# Mutational analysis of a minibinder against ribosomal protein bS6

The starting design is a helical minibinder of 63 residues that lies across the β-sheet of its target, the small ribosomal subunit protein bS6.

Target sequence: MEKVMNSYESLFIVDLSNGEDAAKETVTKFTTLIAENGEIIDVADWGKRHLAYPINDMNEGYYTVVTFKAPADFIAELDRLFNIDEAIMRKLVIRLEHEPTAKPAVAEPIAEAAEETAEAPVAAEAAADAE

Starting design: PEYAGLSPAQIRELFAEQWPLIEALFERYGLPFDPNDPERDARTLQRYVPSALRQLAEMYRRR

In silico complex, binder last:
């Protein structure tokens, strides 16, 4: 029976009490763990960010988003390891229903604006004759 | 109405407790986010990222 690889995305926030270098070591620990048990598609290192709601009197956390494929039985172990690591302030693992994708950064359909611009010079001549 | 098995009051509590995750999640997926309306935000997650809402609700139930 082959293991089925599913697509996941994990968002986790690491404690900065011991400095940014220690936080990066924790991120490396979990990205290495994921790479050993599956396939990393993307690591989005958001870095130090201000917390909208303080955690343990801390106003900042170190944010990372890892997009990956792994067997489902690894996810329970990943969640367990997140829960026991005191440096992990918050974590979430989401199963994706499709292949991992980057979110669109730009709006796509603005073709009508370009089309209108192309028509304006010709219309100017016609409008002048129509007085 | 219920959101992944949680009442509106429970949703407000969950979102307050997990606020850093909620804000980041909406940013990650480019979803319309209303900081003052957790029930609307829960409906947005249920529509676009239902697995995220379910996972958050499970975290709340295990606390």
């Amino acid at each position: 029976m082959e293991k089925v690889m599913n697509s996941y995305e994990s968002l986790f926030i690491v404690d900065l009490s011991n400095g940014e270098d220690a936080a990066k070591e924790t991120v490396t620990k979990f990205t290495t763990l994921i790479a050993e048990n599956g396939e990393i598609i993307d690591v989005a290192d958001w870095g130090k960010r201000h917390l909208a709601y303080p955690i343990n009197d801390m106003n900042e956390g170190y944010y990372t988003v890892v997009t990956f494929k792994a067997p489902a039985d690894f996810i329970a172990e990943l969640d367990r390891l997140f829960n026991i690591d005191e440096a992990i302030m918050r974590k979430l693992v989401i199963r994706l229903e499709h292949e991992p994708t980057a979110k669109p950064a730009v709006a796509e359909p603005i073709a009508e604006a370009a089309e209108e611009t192309a028509e304006a010079p010709v219309a100017a001549e016609a409008a002048a004759d129509a007085e | 109405p219920e959101y992944a098995g949680l009442s509106p009051a429970q949703i407000r509590e969950l979102f307050a407790e997990q606020w850093p995750l909620i804000e980041a999640l909406f940013e990650r997926y480019g979803l319309p986010f209303d900081p003052n309306d957790p029930e609307r935000d829960a409906r947005t997650l249920q529509r676009y990222v239902p697995s995220a809402l379910r996972q958050l609700a499970e975290m709340y139930r295990r606390r």

The structures and binding effects described here are computed, so they are plausible estimates rather than measurements.

Helix 1 of the binder supplies most of the interface. Its L21, A24 and L25 cover a largely nonpolar patch that includes target L11, Y63 and L92. Further along, binder E27 and R28 form salt bridges with target R49 and E9, respectively, while helix 3 runs beside the target strand bearing L92 and I94. Each mutant is compared with the parent sequence, meaning the best design up to that point. Residues belong to the binder unless assigned to the target.

## 1. E17Y, Q18W, P20I, L25F

Predicted affinity falls sharply with E17Y, Q18W, P20I and L25F. In the parent sequence, Q18 and the E17 backbone hydrogen-bond to target R90, P20 rests against target L51 and I55, and L25 meets target L92. The mutant cannot be placed reliably. Larger side chains may crowd this face of helix 1, but their separate effects are unknown.

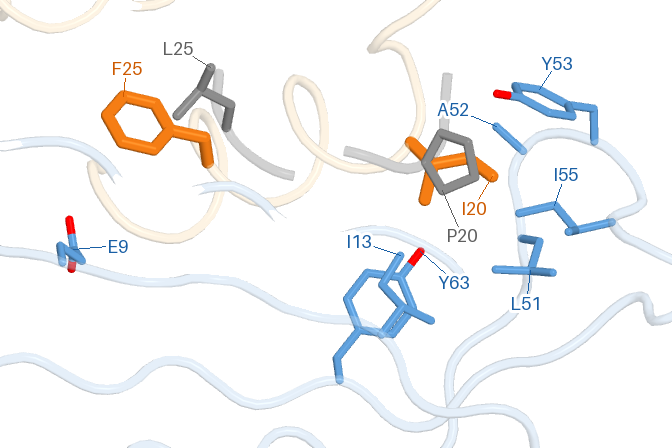
P20I and L25F, with old side chains in gray, new ones in orange and target residues, including I13, L51, I55 and Y63, in blue. Only one of the repeated predictions is pictured each time, with dashes for its possible hydrogen bonds; the description keeps to bonds found in a majority of the models.

## 2. P20I, L25Y, E27W, L56N

The P20I, L25Y, E27W, L56N mutant is a much poorer predicted binder, and its position on the target is uncertain. Tryptophan cannot keep the salt bridge between E27 and target R49. L25 and L56 both touch target L92 in the parent sequence, and a bulky tyrosine and a polar asparagine may suit that aliphatic site less well.

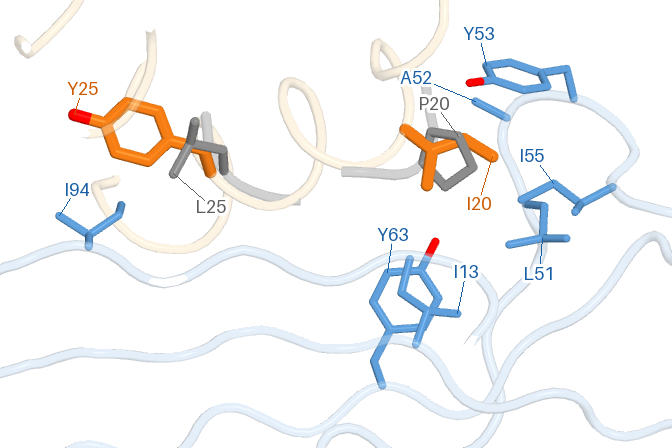
P20I and L25Y with target L51, Y53, I55 and I94.

## 3. Y29K, A52S

Together, Y29K and A52S are predicted to weaken binding greatly. Y29 originally hydrogen-bonds to target E9, and A52 sits against target I94. No dependable complex emerges for the mutant. Although lysine could in principle pair with a glutamate, it may not reproduce the tyrosine's geometry, and serine brings a hydroxyl to a nonpolar contact.

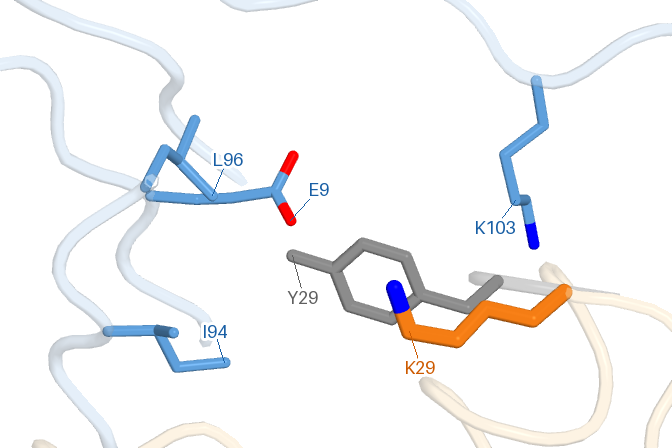
Y29K overlaid on the parent pose, with target E9, I94 and L96.

## 4. Y29M, A52V

With Y29M and A52V, predicted affinity decreases steeply, and the binding mode is unresolved. Methionine lacks the hydroxyl that Y29 offers to target E9, while valine may be too large for the space between position 52 and target I94. Either mutation could account for the loss.

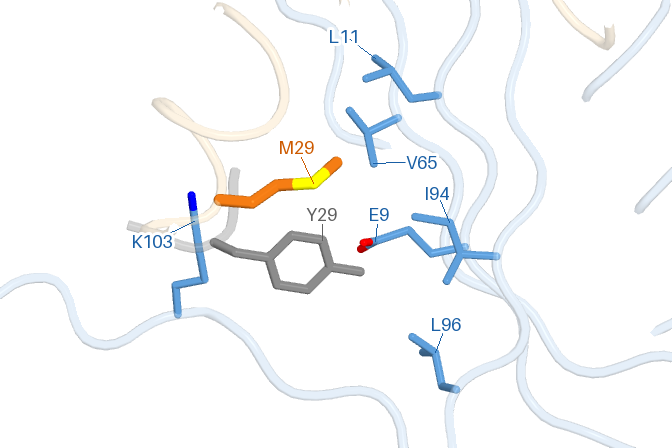
Y29M superimposed on the parent pose, with target E9, L11, V65 and I94.

## 5. E23D, F26I

E23D and F26I give a far poorer predicted binder, with no well-defined placement. The contacts do not explain this, since E23 only grazes target A52 and F26 has no consistent target partner. One possibility is that the binder's own fold suffers, as aspartate is a weaker helix former than glutamate and F26 may support internal packing.

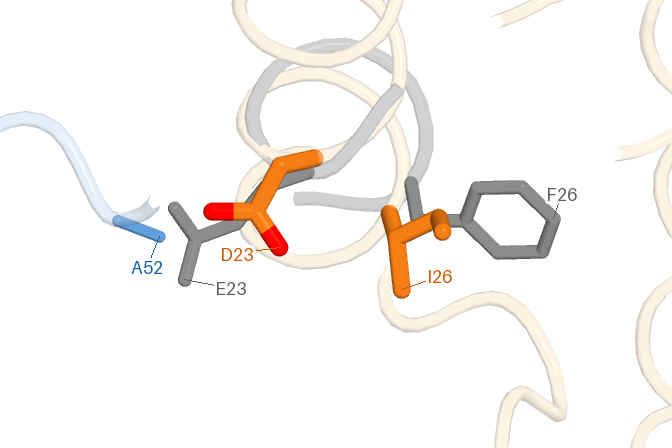
E23D and F26I laid onto the parent pose, with target A52.

## 6. Q18N, F26A, V49A, L56H

A large fall in predicted affinity follows Q18N, F26A, V49A and L56H. The mutant's orientation is unclear, so any explanation rests on the old contacts. Asparagine may be too short to keep the Q18 hydrogen bond to target R90, and histidine is a more polar partner than L56 for target L92. The alanines remove bulk at positions with little or no target contact.

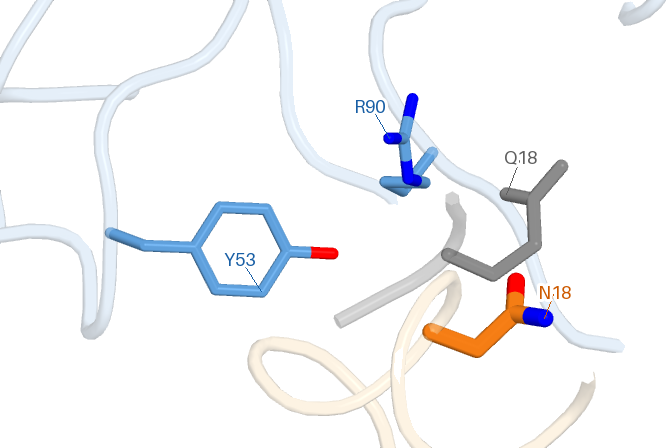
Q18N with target Y53 and R90.

## 7. E17K, P20A, L21I, Y29F

Combining E17K, P20A, L21I and Y29F is predicted to weaken binding severely and leaves no trustworthy bound structure. Phenylalanine retains the ring of Y29 but cannot donate its hydrogen bond to target E9. Lysine adds a possibly unfavorable positive charge where the backbone meets target R90. The other mutations alter residues lying against target L51 and L11, so the cause cannot be isolated.

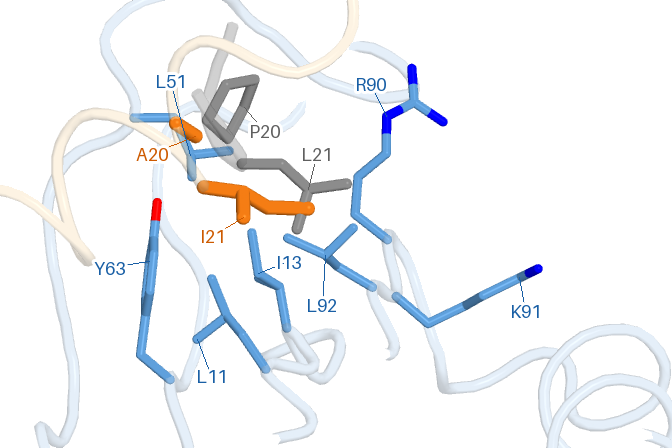
L21I and P20A with target L11, I13, L51 and L92.

## 8. E27M, V49K

E27M with V49K makes predicted affinity fall markedly. In the parent sequence, E27 lies along target W46 and pairs with target R49, while V49 just brushes target I94. The mutant finds no convincing position. Methionine might preserve the packing but cannot form the salt bridge, and lysine would put a charge near a hydrophobic side chain.

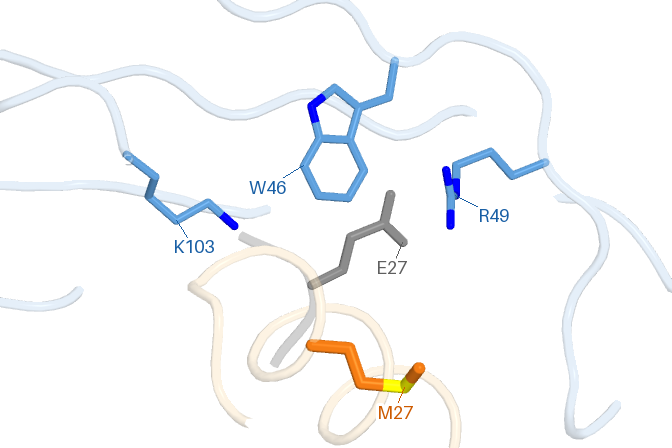
E27M overlaid on the parent pose, with target W46 and R49.

## 9. E27I, S51V

The E27I, S51V mutant is a much poorer predicted binder whose docking is ambiguous. Isoleucine removes the charge that complements target R49. S51 hydrogen-bonds to the backbone of target R95, and a valine side chain has no polar group for that role. Losing either interaction is a plausible cause.

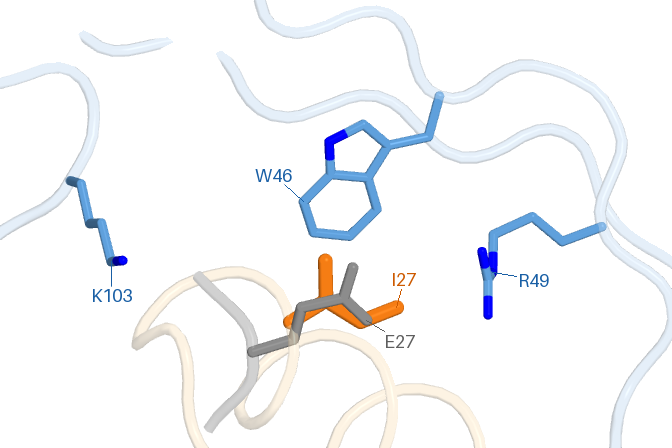
E27I with target W46, R49 and K103.

## 10. P1Q, L21I, S51D, Q55R

Predicted affinity rises with P1Q, L21I, S51D and Q55R. I21 retains the contacts of L21 with target L11, R90 and K91, and exchanges target L92 for I13. D51 keeps the hydrogen bond to the backbone of target R95 and also nestles against that residue. Where Q55 leaned on target L92, R55 hydrogen-bonds to the backbone of target V93. Position 1 stays out of the interface.

Elsewhere, L25 switches from target L92 to L11, A24 leaves target L11, and Q18 loses its bond to target R90. The gain may reflect a better fit of both helices to the sheet. L21I also occurs in mutant 7, so it does not guarantee an improvement. All four mutations are carried forward in the new parent sequence.

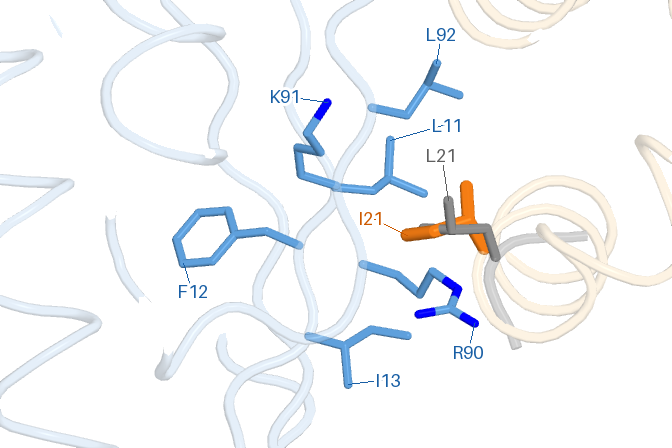
L21I with target L11, I13, R90, K91 and L92.

## 11. R28W, V49Y, D51K

R28W, V49Y and D51K cause a large decrease in predicted affinity, and the complex becomes poorly defined. R28 pairs with target E9, hydrogen-bonds to target T67 and lies over target W46 and V65, a combination tryptophan cannot reproduce. Lysine at position 51 may also be repelled by target R95, while tyrosine adds bulk near target I94.

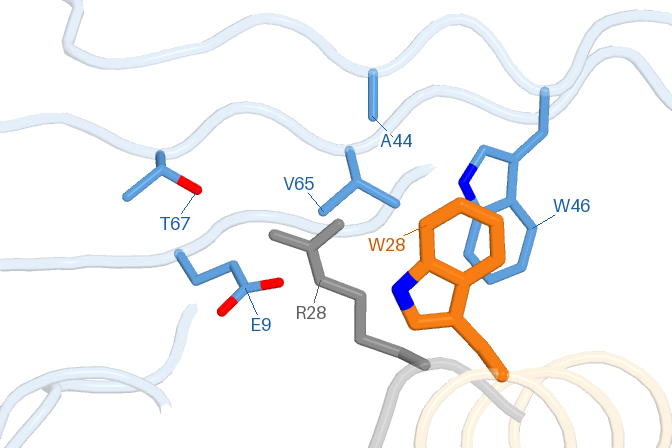
R28W laid onto the parent pose, with target E9, W46, V65 and T67.

## 12. L14M, W19R, Y60F

The L14M, W19R, Y60F mutant is a better predicted binder. R19 touches target A52 and Y53 just as W19 does, so this loop apparently does not require an aromatic partner. Positions 14 and 60 have no persistent target contact before or after, and P20 loses its contact with target L51. These observations leave the gain unexplained. The mutant becomes the parent sequence.

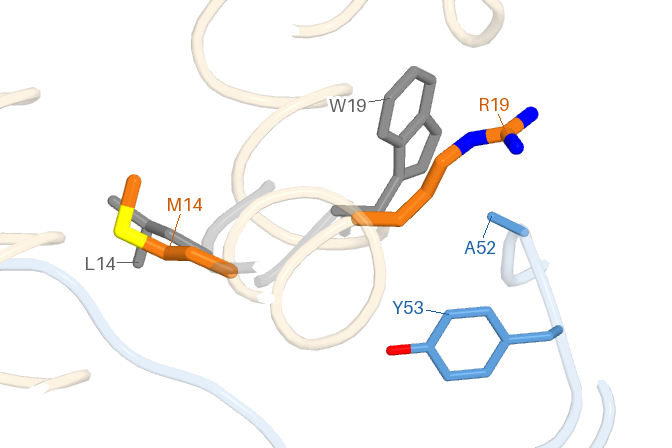
W19R and L14M with target A52 and Y53.

## 13. R28K, L56E

R28K and L56E are predicted to weaken binding substantially, with no reliable arrangement of the two chains. Lysine conserves the charge of R28 but lacks the branched guanidinium group that probably lets it engage target E9 and T67 together. Glutamate places a charge where L56 covers target L92. The apparently conservative R28K cannot be judged apart from this second change.

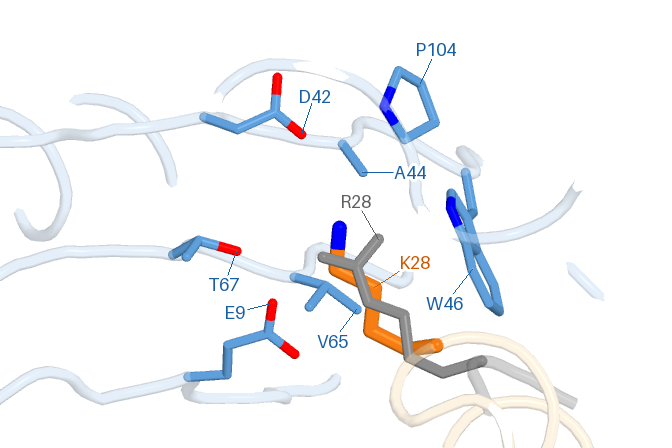
R28K with target E9, W46, V65 and T67.

## 14. E27T, Y48D, M59G

Predicted affinity decreases with E27T, Y48D and M59G, and the binder shifts on the target. T27 still touches target W46, but the salt bridge to target R49 is gone. The contacts of Y48 with target V106 and P109 disappear, as does that of M59 with target K91. Each mutation thus removes an interaction, and glycine may additionally loosen helix 3.

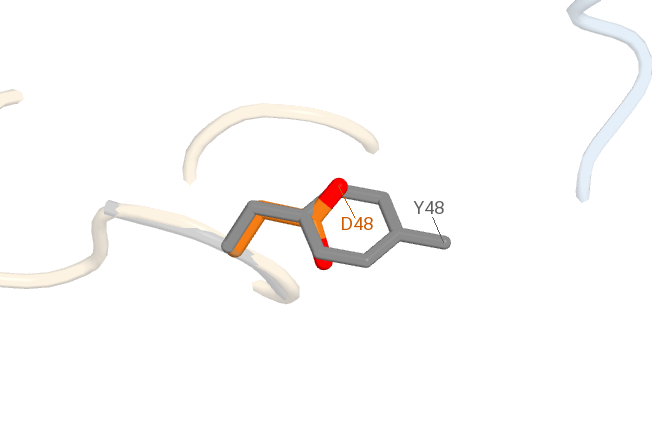
Y48D with the old binder laid onto the new pose and no target residue near enough to be drawn.

## 15. E2Y, L25V

E2Y and L25V are predicted to strengthen binding. L25 contacts target L11 and L92 in the parent sequence, whereas V25 contacts target L11 and I94. Binder V49 and A52 also settle against target I94, although Y29 loses that contact and R19 leaves target Y53. The smaller valine may let its neighbors close around target I94. Position 2 remains outside the interface, which makes L25V the likelier cause without proving it. Both mutations join the parent sequence.

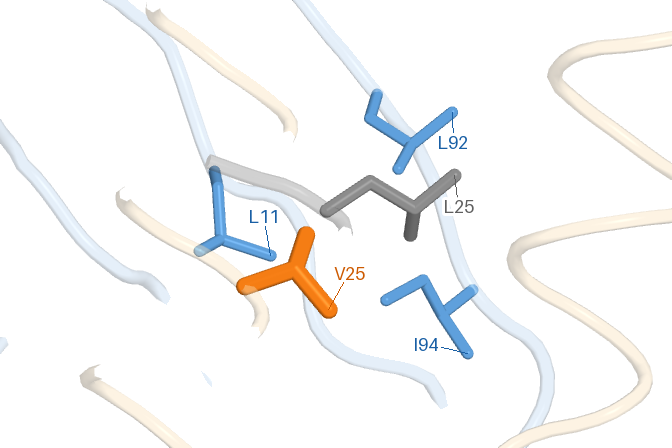
L25V with target L11, L92 and I94.

## 16. E17M, E23D, Q46M, A52G

With E17M, E23D, Q46M and A52G, predicted affinity falls steeply and the binder changes position. The E17 backbone hydrogen-bonds to target Y53 and R90, but M17 merely skims target Y53. Position 23 loses its faint contact with target A52, and position 46 has no regular partner in either design. G52 and V25 both lose target I94, and R28 loses its bond to target T67. Since methionine has the same backbone groups as glutamate, the losses at position 17 probably reflect displacement of the helix.

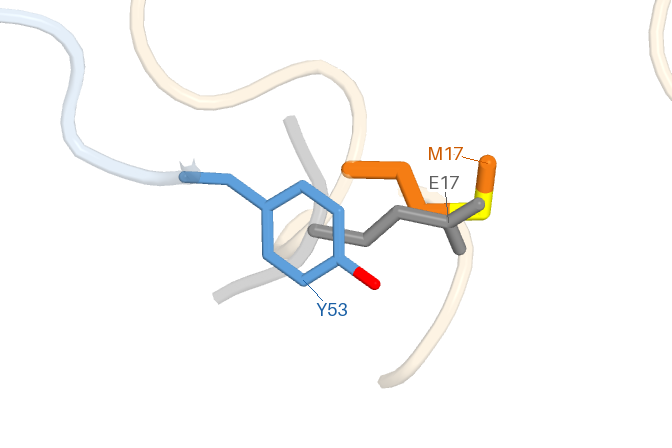
E17M with target Y53.

## Best design and interface preferences

Mutant 15 is the best design overall and a far better predicted binder than the starting design. It carries P1Q, E2Y, L14M, W19R, L21I, L25V, S51D, Q55R and Y60F, and its interface is modelled with confidence.

Final sequence: QYYAGLSPAQIREMFAEQRPIIEAVFERYGLPFDPNDPERDARTLQRYVPDALRRLAEMFRRR

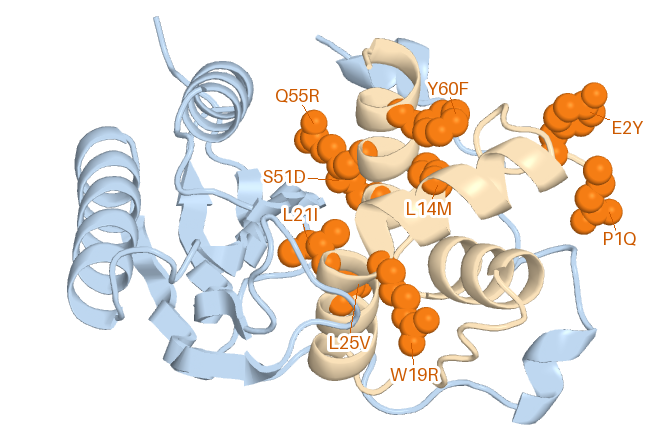
The whole final complex, with the target in pale blue, the binder in pale orange and side chains that differ from the start as orange spheres.

Because every mutant combines several changes, preferences at single positions are inferences. The predictions favor a center of compact nonpolar side chains: I21 against target L11 and I13, A24 against target Y63, V25, V49 and A52 around target I94, and L56 on target L92.

Around this center, they favor specific polar partners. These are glutamate at 27 for target R49, arginine at 28 for target E9 and T67, and tyrosine at 29 for target E9. Aspartate at 51 and arginine at 55 suit the backbone of target R95 and V93. Near target Y53, the favored arrangement keeps P20 and the backbone hydrogen bonds of A16 and E17, while position 19 accepts tryptophan or arginine.

The changes to avoid are those that accompany weaker predicted binding: aromatic residues at 25, polar or charged residues at 56, valine or lysine at 51, and loss of the side chains at 27 to 29. The predictions also favor leaving E17, P20, E23, F26, V49 and A52 intact, even though E23 and F26 contribute little direct contact.